User: The target is coatomer subunit epsilon from Pentapetalae, possibly a single domain of it.

Target sequence: MAVAAAPDHLFHLRNNFYLGSFQAAINNSDLPNLSPDDAVERDCLVYRSYIALGSYQLVINEIHSAAATPLQAVKLLALYLSNPHDKVKFVNQQLRA

Starting minibinder sequence: SLSSDELLAQLPIIFSVEELEEIEKEVLKMIEEARQAAEEAGDPELAEMYAEQKANLEKLFDLLIEIAEAKAAAEAQ

All structures and binding outcomes here are computed predictions rather than measurements.

Is the binder replacement Leu63→Tyr predicted to compromise binding relative to the starting design, our baseline?

Reply: Yes, it compromises predicted binding. Leu63, in the binder's third helix, rests against the target's Val88, Val91 and Asn92, whereas tyrosine only grazes Val91. The ring may be too bulky to settle there.

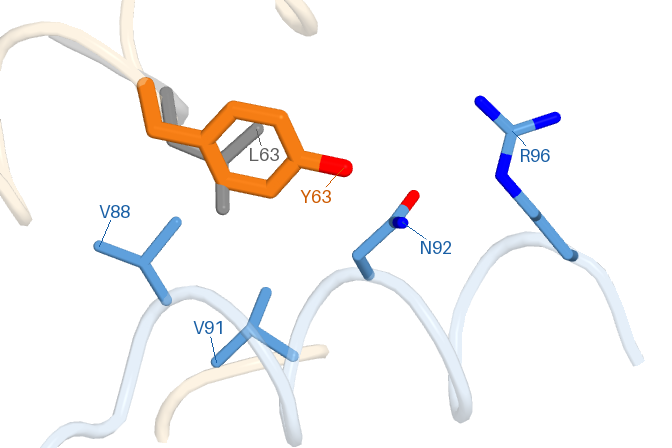
Binder Leu63→Tyr, with the old side chain in gray, the new one in orange and target Val88, Val91, Asn92 and Arg96 in blue. Only one of the repeated predictions is pictured each time, with dashes for its possible hydrogen bonds; the discussion ignores those that don't recur across predictions.

User: Tag the prediction for the Glu22→His variant: better, worse or tie.

Reply: Worse, by a wide margin. Glu22, in the binder's second helix, only brushes target Thr69, and with histidine the binder cannot be placed reliably. So faint a contact does not explain so large a loss.

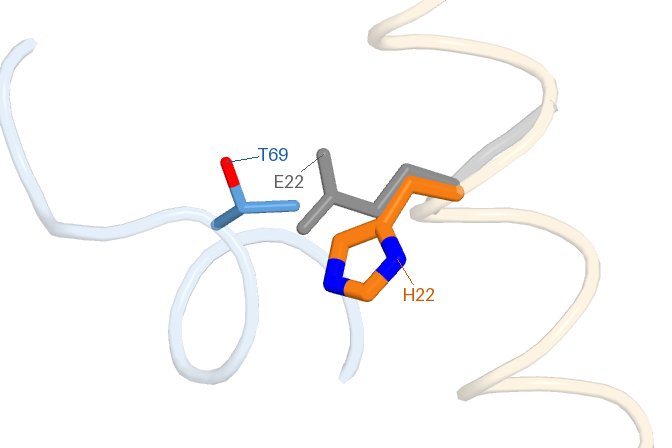
Binder Glu22→His beside target Thr69.

User: What's the predicted binding outcome of Leu60→Tyr?

Reply: A reduction. Leu60 in the third helix lies against target Val88 and Val91. Tyrosine keeps Val91 but trades Val88 for target Tyr80 and Lys87. Meanwhile, binder Ser4 loses its hydrogen bond to Lys87, and binder Gln53 loses its hydrogen bond and packing with Tyr80. The larger side chain appears to disturb its neighbors.

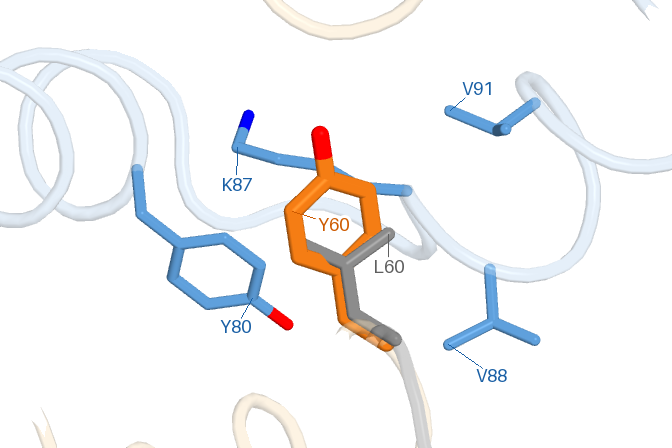
Binder Leu60→Tyr among target Tyr80, Lys87, Val88 and Val91.

User: Does Met30→Leu compromise modeled binding relative to the baseline?

Reply: Yes, modeled binding weakens. From the second helix, Met30 reaches target Arg48, Ala73, Val74 and Leu77. Leucine misses Ala73, and binder Leu8 and Val27 both come away from target Leu76. Methionine's longer, flexible chain probably follows this surface better than a branched one.

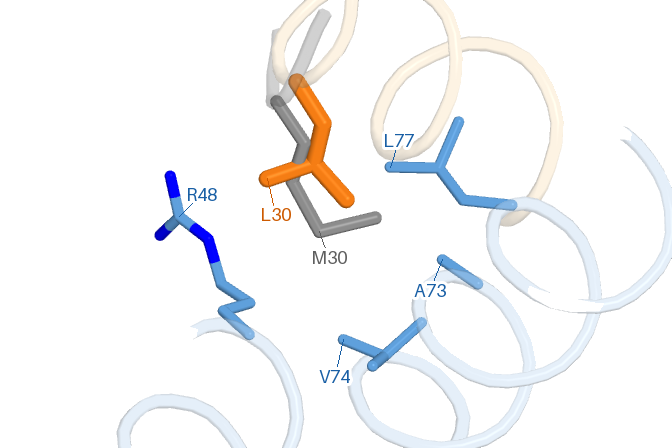
Binder Met30→Leu with target Arg48, Ala73, Val74 and Leu77.

User: Is Leu57→Val predicted to be better, worse or a tie?

Reply: Worse. Either side chain meets target Tyr80 from the third helix. With valine, however, target Leu76 loses binder Leu8 and Val27 while picking up binder Ile23, suggesting that the shorter residue alters how the helices sit together.

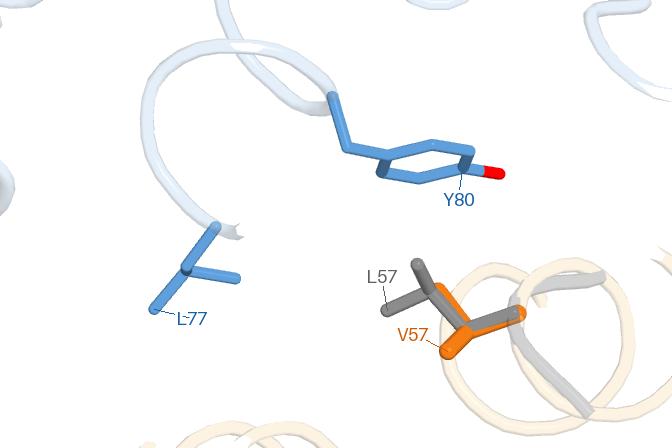
Binder Leu57→Val near target Leu77 and Tyr80.

User: What binding outcome is expected from Tyr50→Arg?

Reply: A large predicted improvement, and this variant becomes the baseline. Tyr50, in the third helix, has no consistent contact with the target, and arginine just skims target Leu81. Binder Asp5 gains a hydrogen bond to target His85, while binder Gln53 loses its bond to target Tyr80. Arginine generally suits helices and solvent exposure, which may help, but the contacts do not account for the size of the gain.

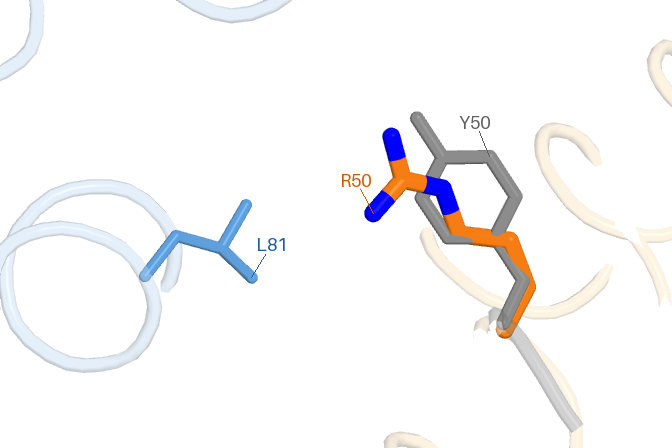
Binder Tyr50→Arg beside target Leu81.

User: With Arg50 carried forward, is Phe61→Tyr expected to compromise binding?

Reply: Yes, predicted binding falls sharply. Phe61 in the third helix presses against target Leu76, which tyrosine hardly reaches. Binder Leu8 and Val27 also lose Leu76, although binder Glu22 gains packing with target Thr69. The added hydroxyl is probably hard to accommodate in this hydrophobic cluster, since burying a polar group without a partner is costly.

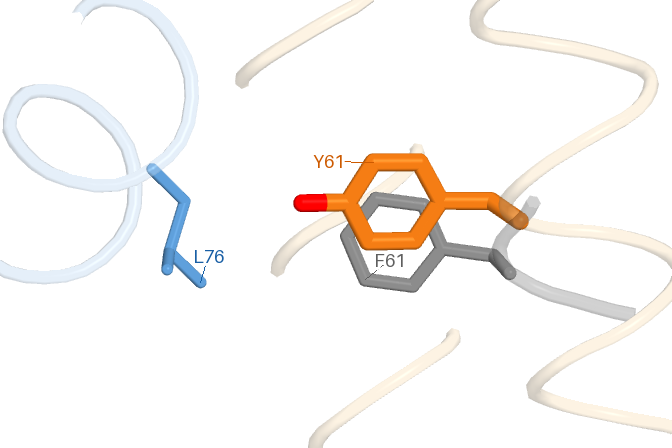
Binder Phe61→Tyr next to target Leu76.

User: Which tag fits the prediction for Phe15→Leu: better, worse or tie?

Reply: Tie, so the baseline keeps phenylalanine. Phe15, in the loop after the binder's first helix, leans on target Gln72, while leucine makes only glancing contact. The ring's packing seems to contribute little.

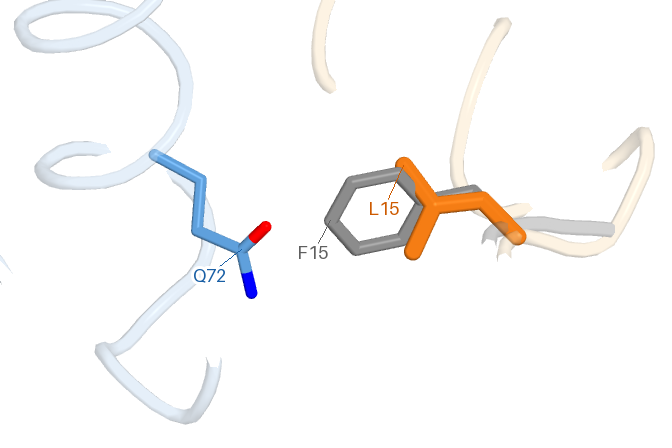
Binder Phe15→Leu beside target Gln72.

User: What's the computed binding outcome of Ile23→Ser?

Reply: A large reduction in computed binding. In the baseline, Ile23 of the second helix sits against target Gln72 and Ala73. The serine variant has no dependable modeled arrangement, so its contacts are unknown. A small polar side chain plausibly removes hydrophobic support for the interface, the binder's fold or both.

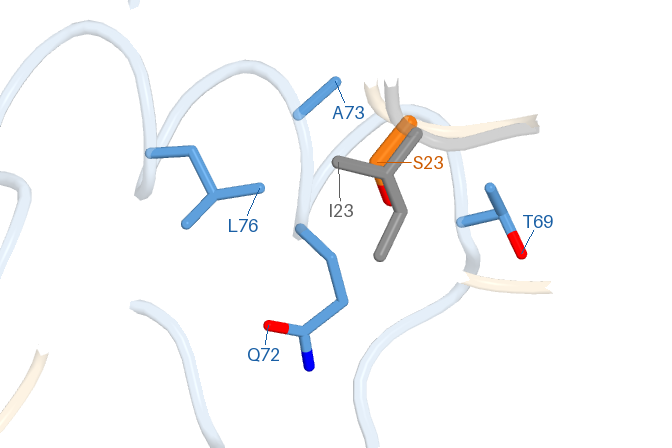
Binder Ile23→Ser with target Thr69, Gln72, Ala73 and Leu76.

User: Does Leu11→Ala compromise predicted binding?

Reply: No, it's a predicted improvement, and Ala11 joins Arg50 in the baseline. Leu11 in the first helix packs against target Leu76, which alanine scarcely touches. Binder Val27 also loses Leu76, while binder Glu6 gains contact with target Phe90. The smaller residue may let the first helix settle more comfortably, though the contacts alone do not make the reason clear.

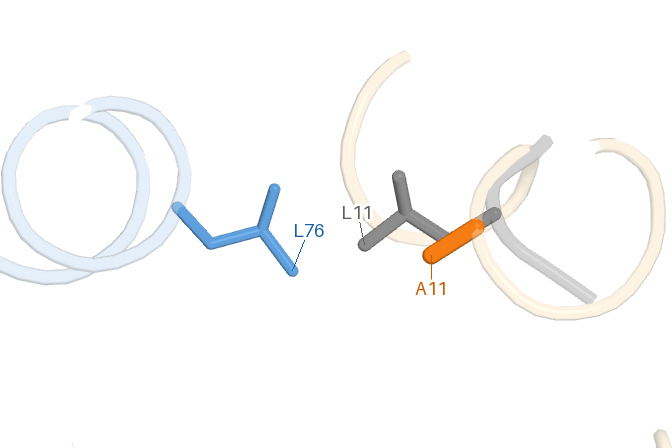
Binder Leu11→Ala near target Leu76.

User: Tag the modeled Leu63→Ser variant as better, worse or tie.

Reply: Tie, and leucine stays. In this baseline, Leu63 contacts target Val91, Asn92 and Arg96. Serine instead forms a hydrogen bond to Asn92, and binder Glu6 loses target Phe90. The new bond may offset the lost packing. Taken with the tyrosine variant, this suggests that the position tolerates a small side chain more readily than a large ring.

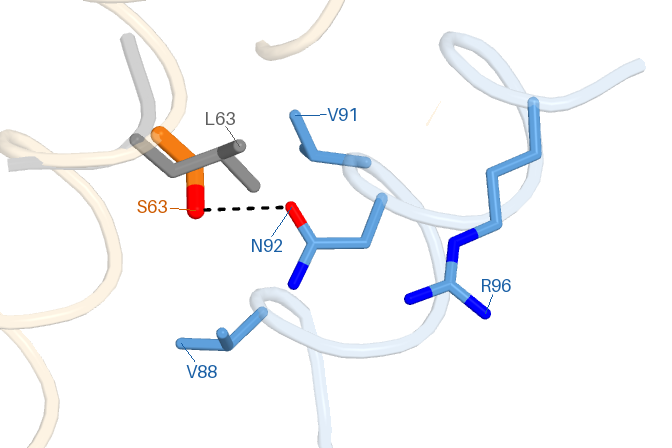
Binder Leu63→Ser among target Val88, Val91, Asn92 and Arg96.

User: What does Leu57→Phe do to predicted binding?

Reply: It reduces predicted binding. Phenylalanine keeps leucine's packing with target Tyr80 and adds a backbone hydrogen bond to it, but binder Gln53 and Asn56 lose that ring. Binder Ile23 also loses target Gln72. New contacts from binder Val27 and Ile31 to target Leu77, and from binder Glu22 to target Thr69, evidently do not compensate. With valine also worse, leucine's size and shape seem to suit the surrounding packing.

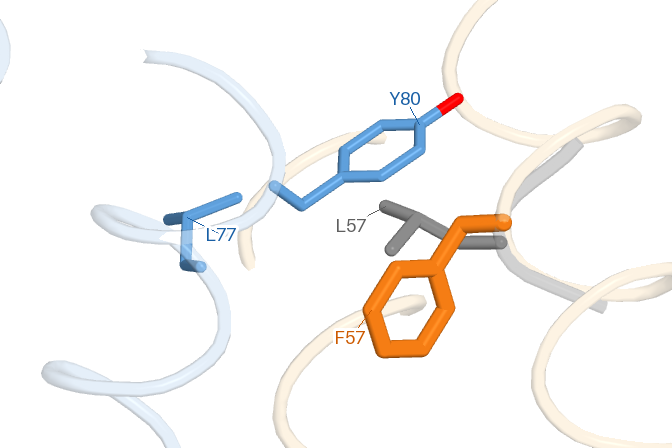
Binder Leu57→Phe with target Leu77 and Tyr80.

User: Is Asp5→Asn predicted to compromise binding relative to the baseline?

Reply: No, it matches the baseline in the prediction, and aspartate remains. Asp5 in the first helix forms a salt bridge with target Lys87 and rests on target Phe90. Asparagine hydrogen-bonds to Lys87 and packs against both, though binder Glu6 loses Phe90. A neutral polar partner for the lysine appears to be enough.

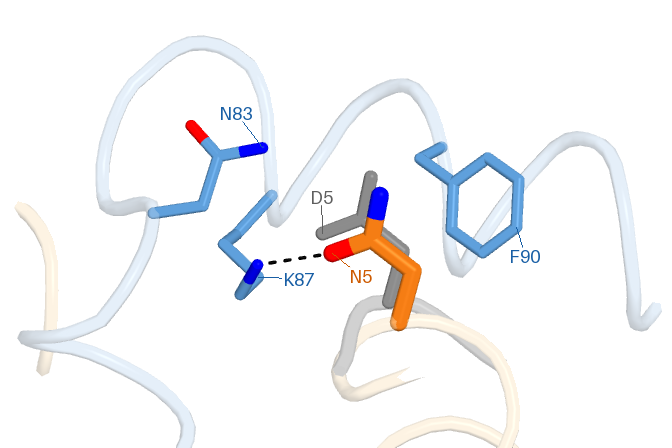
Binder Asp5→Asn near target Asn83, Lys87 and Phe90.

User: Better, worse or tie: what is the prediction for Asp5→Met?

Reply: Worse. Methionine lies against target Lys87 and Phe90, but aspartate's salt bridge is gone and no hydrogen bond takes its place. Compared with asparagine, this suggests that packing alone cannot stand in for a polar interaction with the lysine.

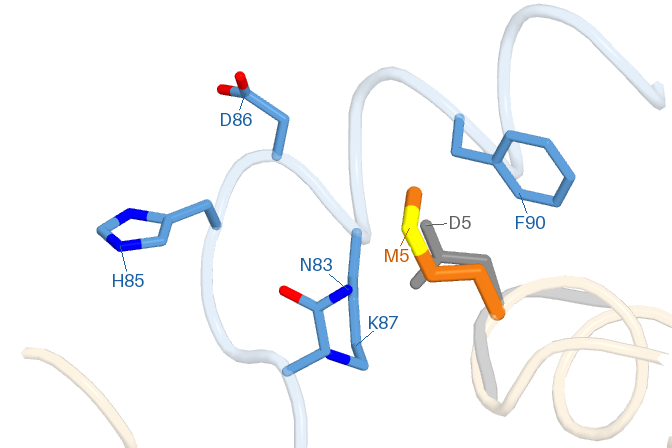
Binder Asp5→Met with target Asn83, His85, Asp86, Lys87 and Phe90.

User: What's the modeled binding outcome of Asn56→Lys?

Reply: No meaningful shift is predicted, so the replacement is not kept. Asn56 in the third helix sits against target Tyr80, while lysine only brushes it. Close packing from this position seems dispensable, and flexible lysine may simply turn toward solvent.

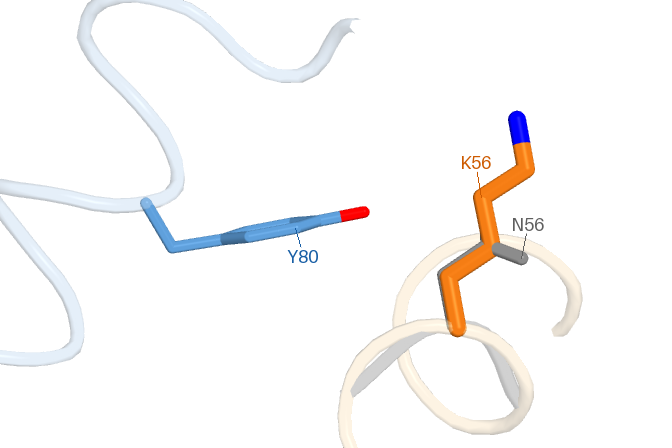
Binder Asn56→Lys beside target Tyr80.

User: Does Glu66→Asp compromise computed binding?

Reply: No, computed binding is about level, and the baseline is unchanged. Glu66 in the third helix makes a salt bridge with target Arg96. The shorter aspartate keeps the charge but has no lasting target contact, which suggests that the bridge adds little.

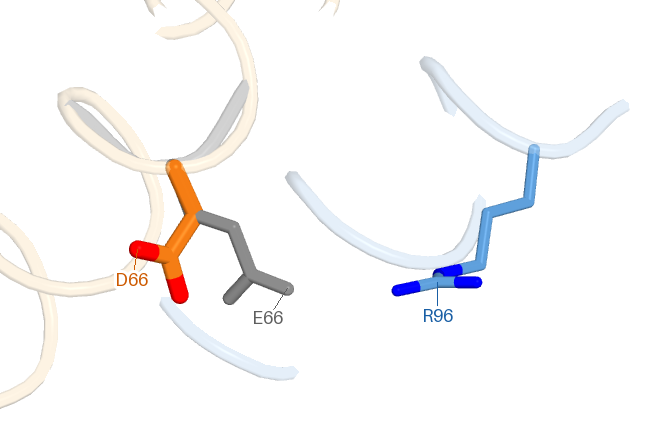
Binder Glu66→Asp near target Arg96.

User: Tag the expected result of Glu66→Gln: better, worse or tie.

Reply: Tie, so glutamate stays. Glutamine preserves the length but drops the charge, losing the bridge to target Arg96 without finding another stable partner. Both replacements fit the idea of an exposed ion pair that is worth little because water competes for its charges.

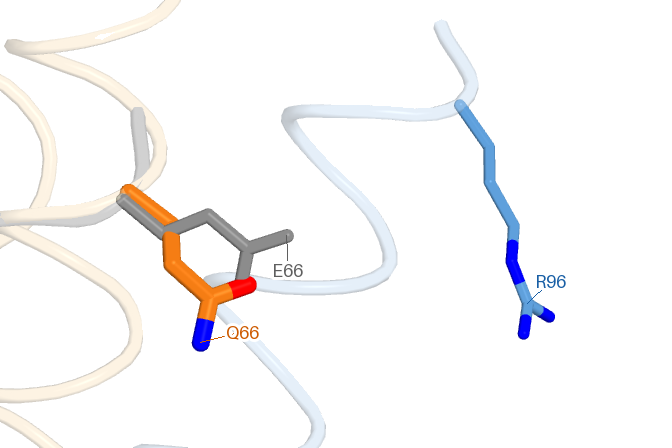
Binder Glu66→Gln beside target Arg96.

User: What binding outcome is predicted for Asp5→Pro?

Reply: A large predicted reduction. Proline holds neither of aspartate's contacts with target Lys87 and Phe90, and the binder shifts on the target. Binder Leu7 and Leu8 leave target Leu79, while Phe90 loses binder Glu6 and meets binder Leu60 instead. Besides removing the lysine's polar partner, proline's rigid backbone may reshape the start of the first helix.

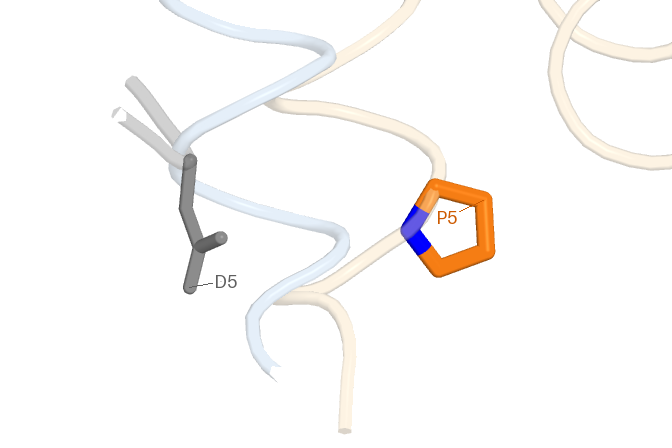
Binder Asp5→Pro, with the old binder overlaid on the new pose and no target residue near enough to draw.

User: Is Asn56→Trp expected to compromise binding relative to the baseline?

Reply: Yes, predicted binding suffers severely. Asn56 lies against target Tyr80, but the tryptophan variant yields no trustworthy placement from which to read contacts. Since lysine is tolerated, the likelier problem is the bulk of a rigid ring system rather than the loss of asparagine's contact.

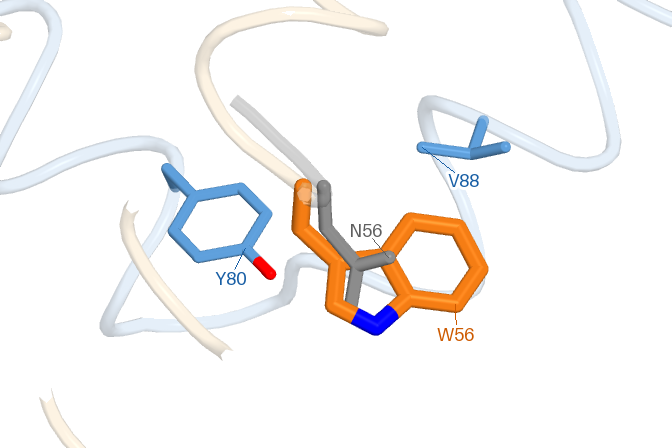
Binder Asn56→Trp with target Tyr80 and Val88.

User: Which design ranks best overall?

Reply: The variant carrying Tyr50→Arg and Leu11→Ala, which is predicted to bind far better than the starting design and has a confidently modeled interface.

Its sequence: SLSSDELLAQAPIIFSVEELEEIEKEVLKMIEEARQAAEEAGDPELAEMRAEQKANLEKLFDLLIEIAEAKAAAEAQ

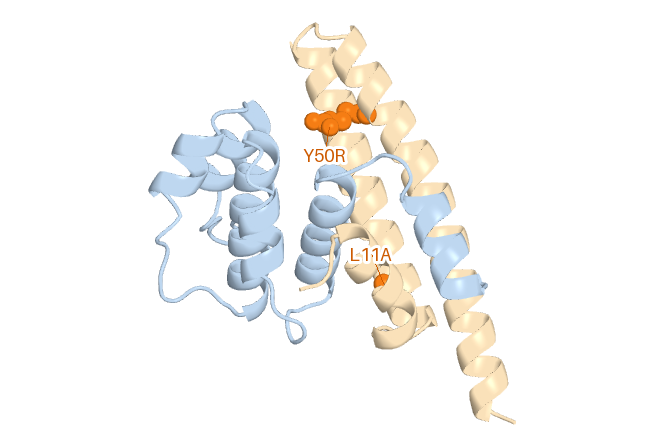
The whole final complex, with the target in pale blue, the binder in pale orange and the changed side chains, Ala11 and Arg50, as orange spheres.

User: What does this target want from a binder?

Reply: The predictions favor a closely fitted hydrophobic face against the target's helical stretch from Gln72 to Tyr80. On the binder, that means isoleucine at 23, flexible methionine at 30, leucine at 57 and phenylalanine at 61, with Leu60 covering target Val88 and Val91 nearby. Binder Leu7 and Leu8 meet target Leu79, and binder Ala9, Pro12 and Ile67 meet target Leu95, though no variant tests those positions.

Among the polar contacts, the predictions favor aspartate or asparagine at binder position 5 to partner target Lys87. Binder Ser4 also bonds to that lysine, and binder Glu33 pairs with target Tyr18 and Arg48, both untested. Arginine at binder position 50 and a small alanine at 11 are preferred, as is glutamate over histidine at 22, although direct contacts explain these preferences poorly. There is more freedom at binder positions 15, 56, 63 and 66, which accept leucine, lysine, serine, and aspartate or glutamine, respectively.

The predictions disfavor the aromatic replacements tried at binder positions 56, 57, 60 and 63, an added hydroxyl at 61, shorter side chains at 23, 30 and 57, and methionine or especially proline at 5.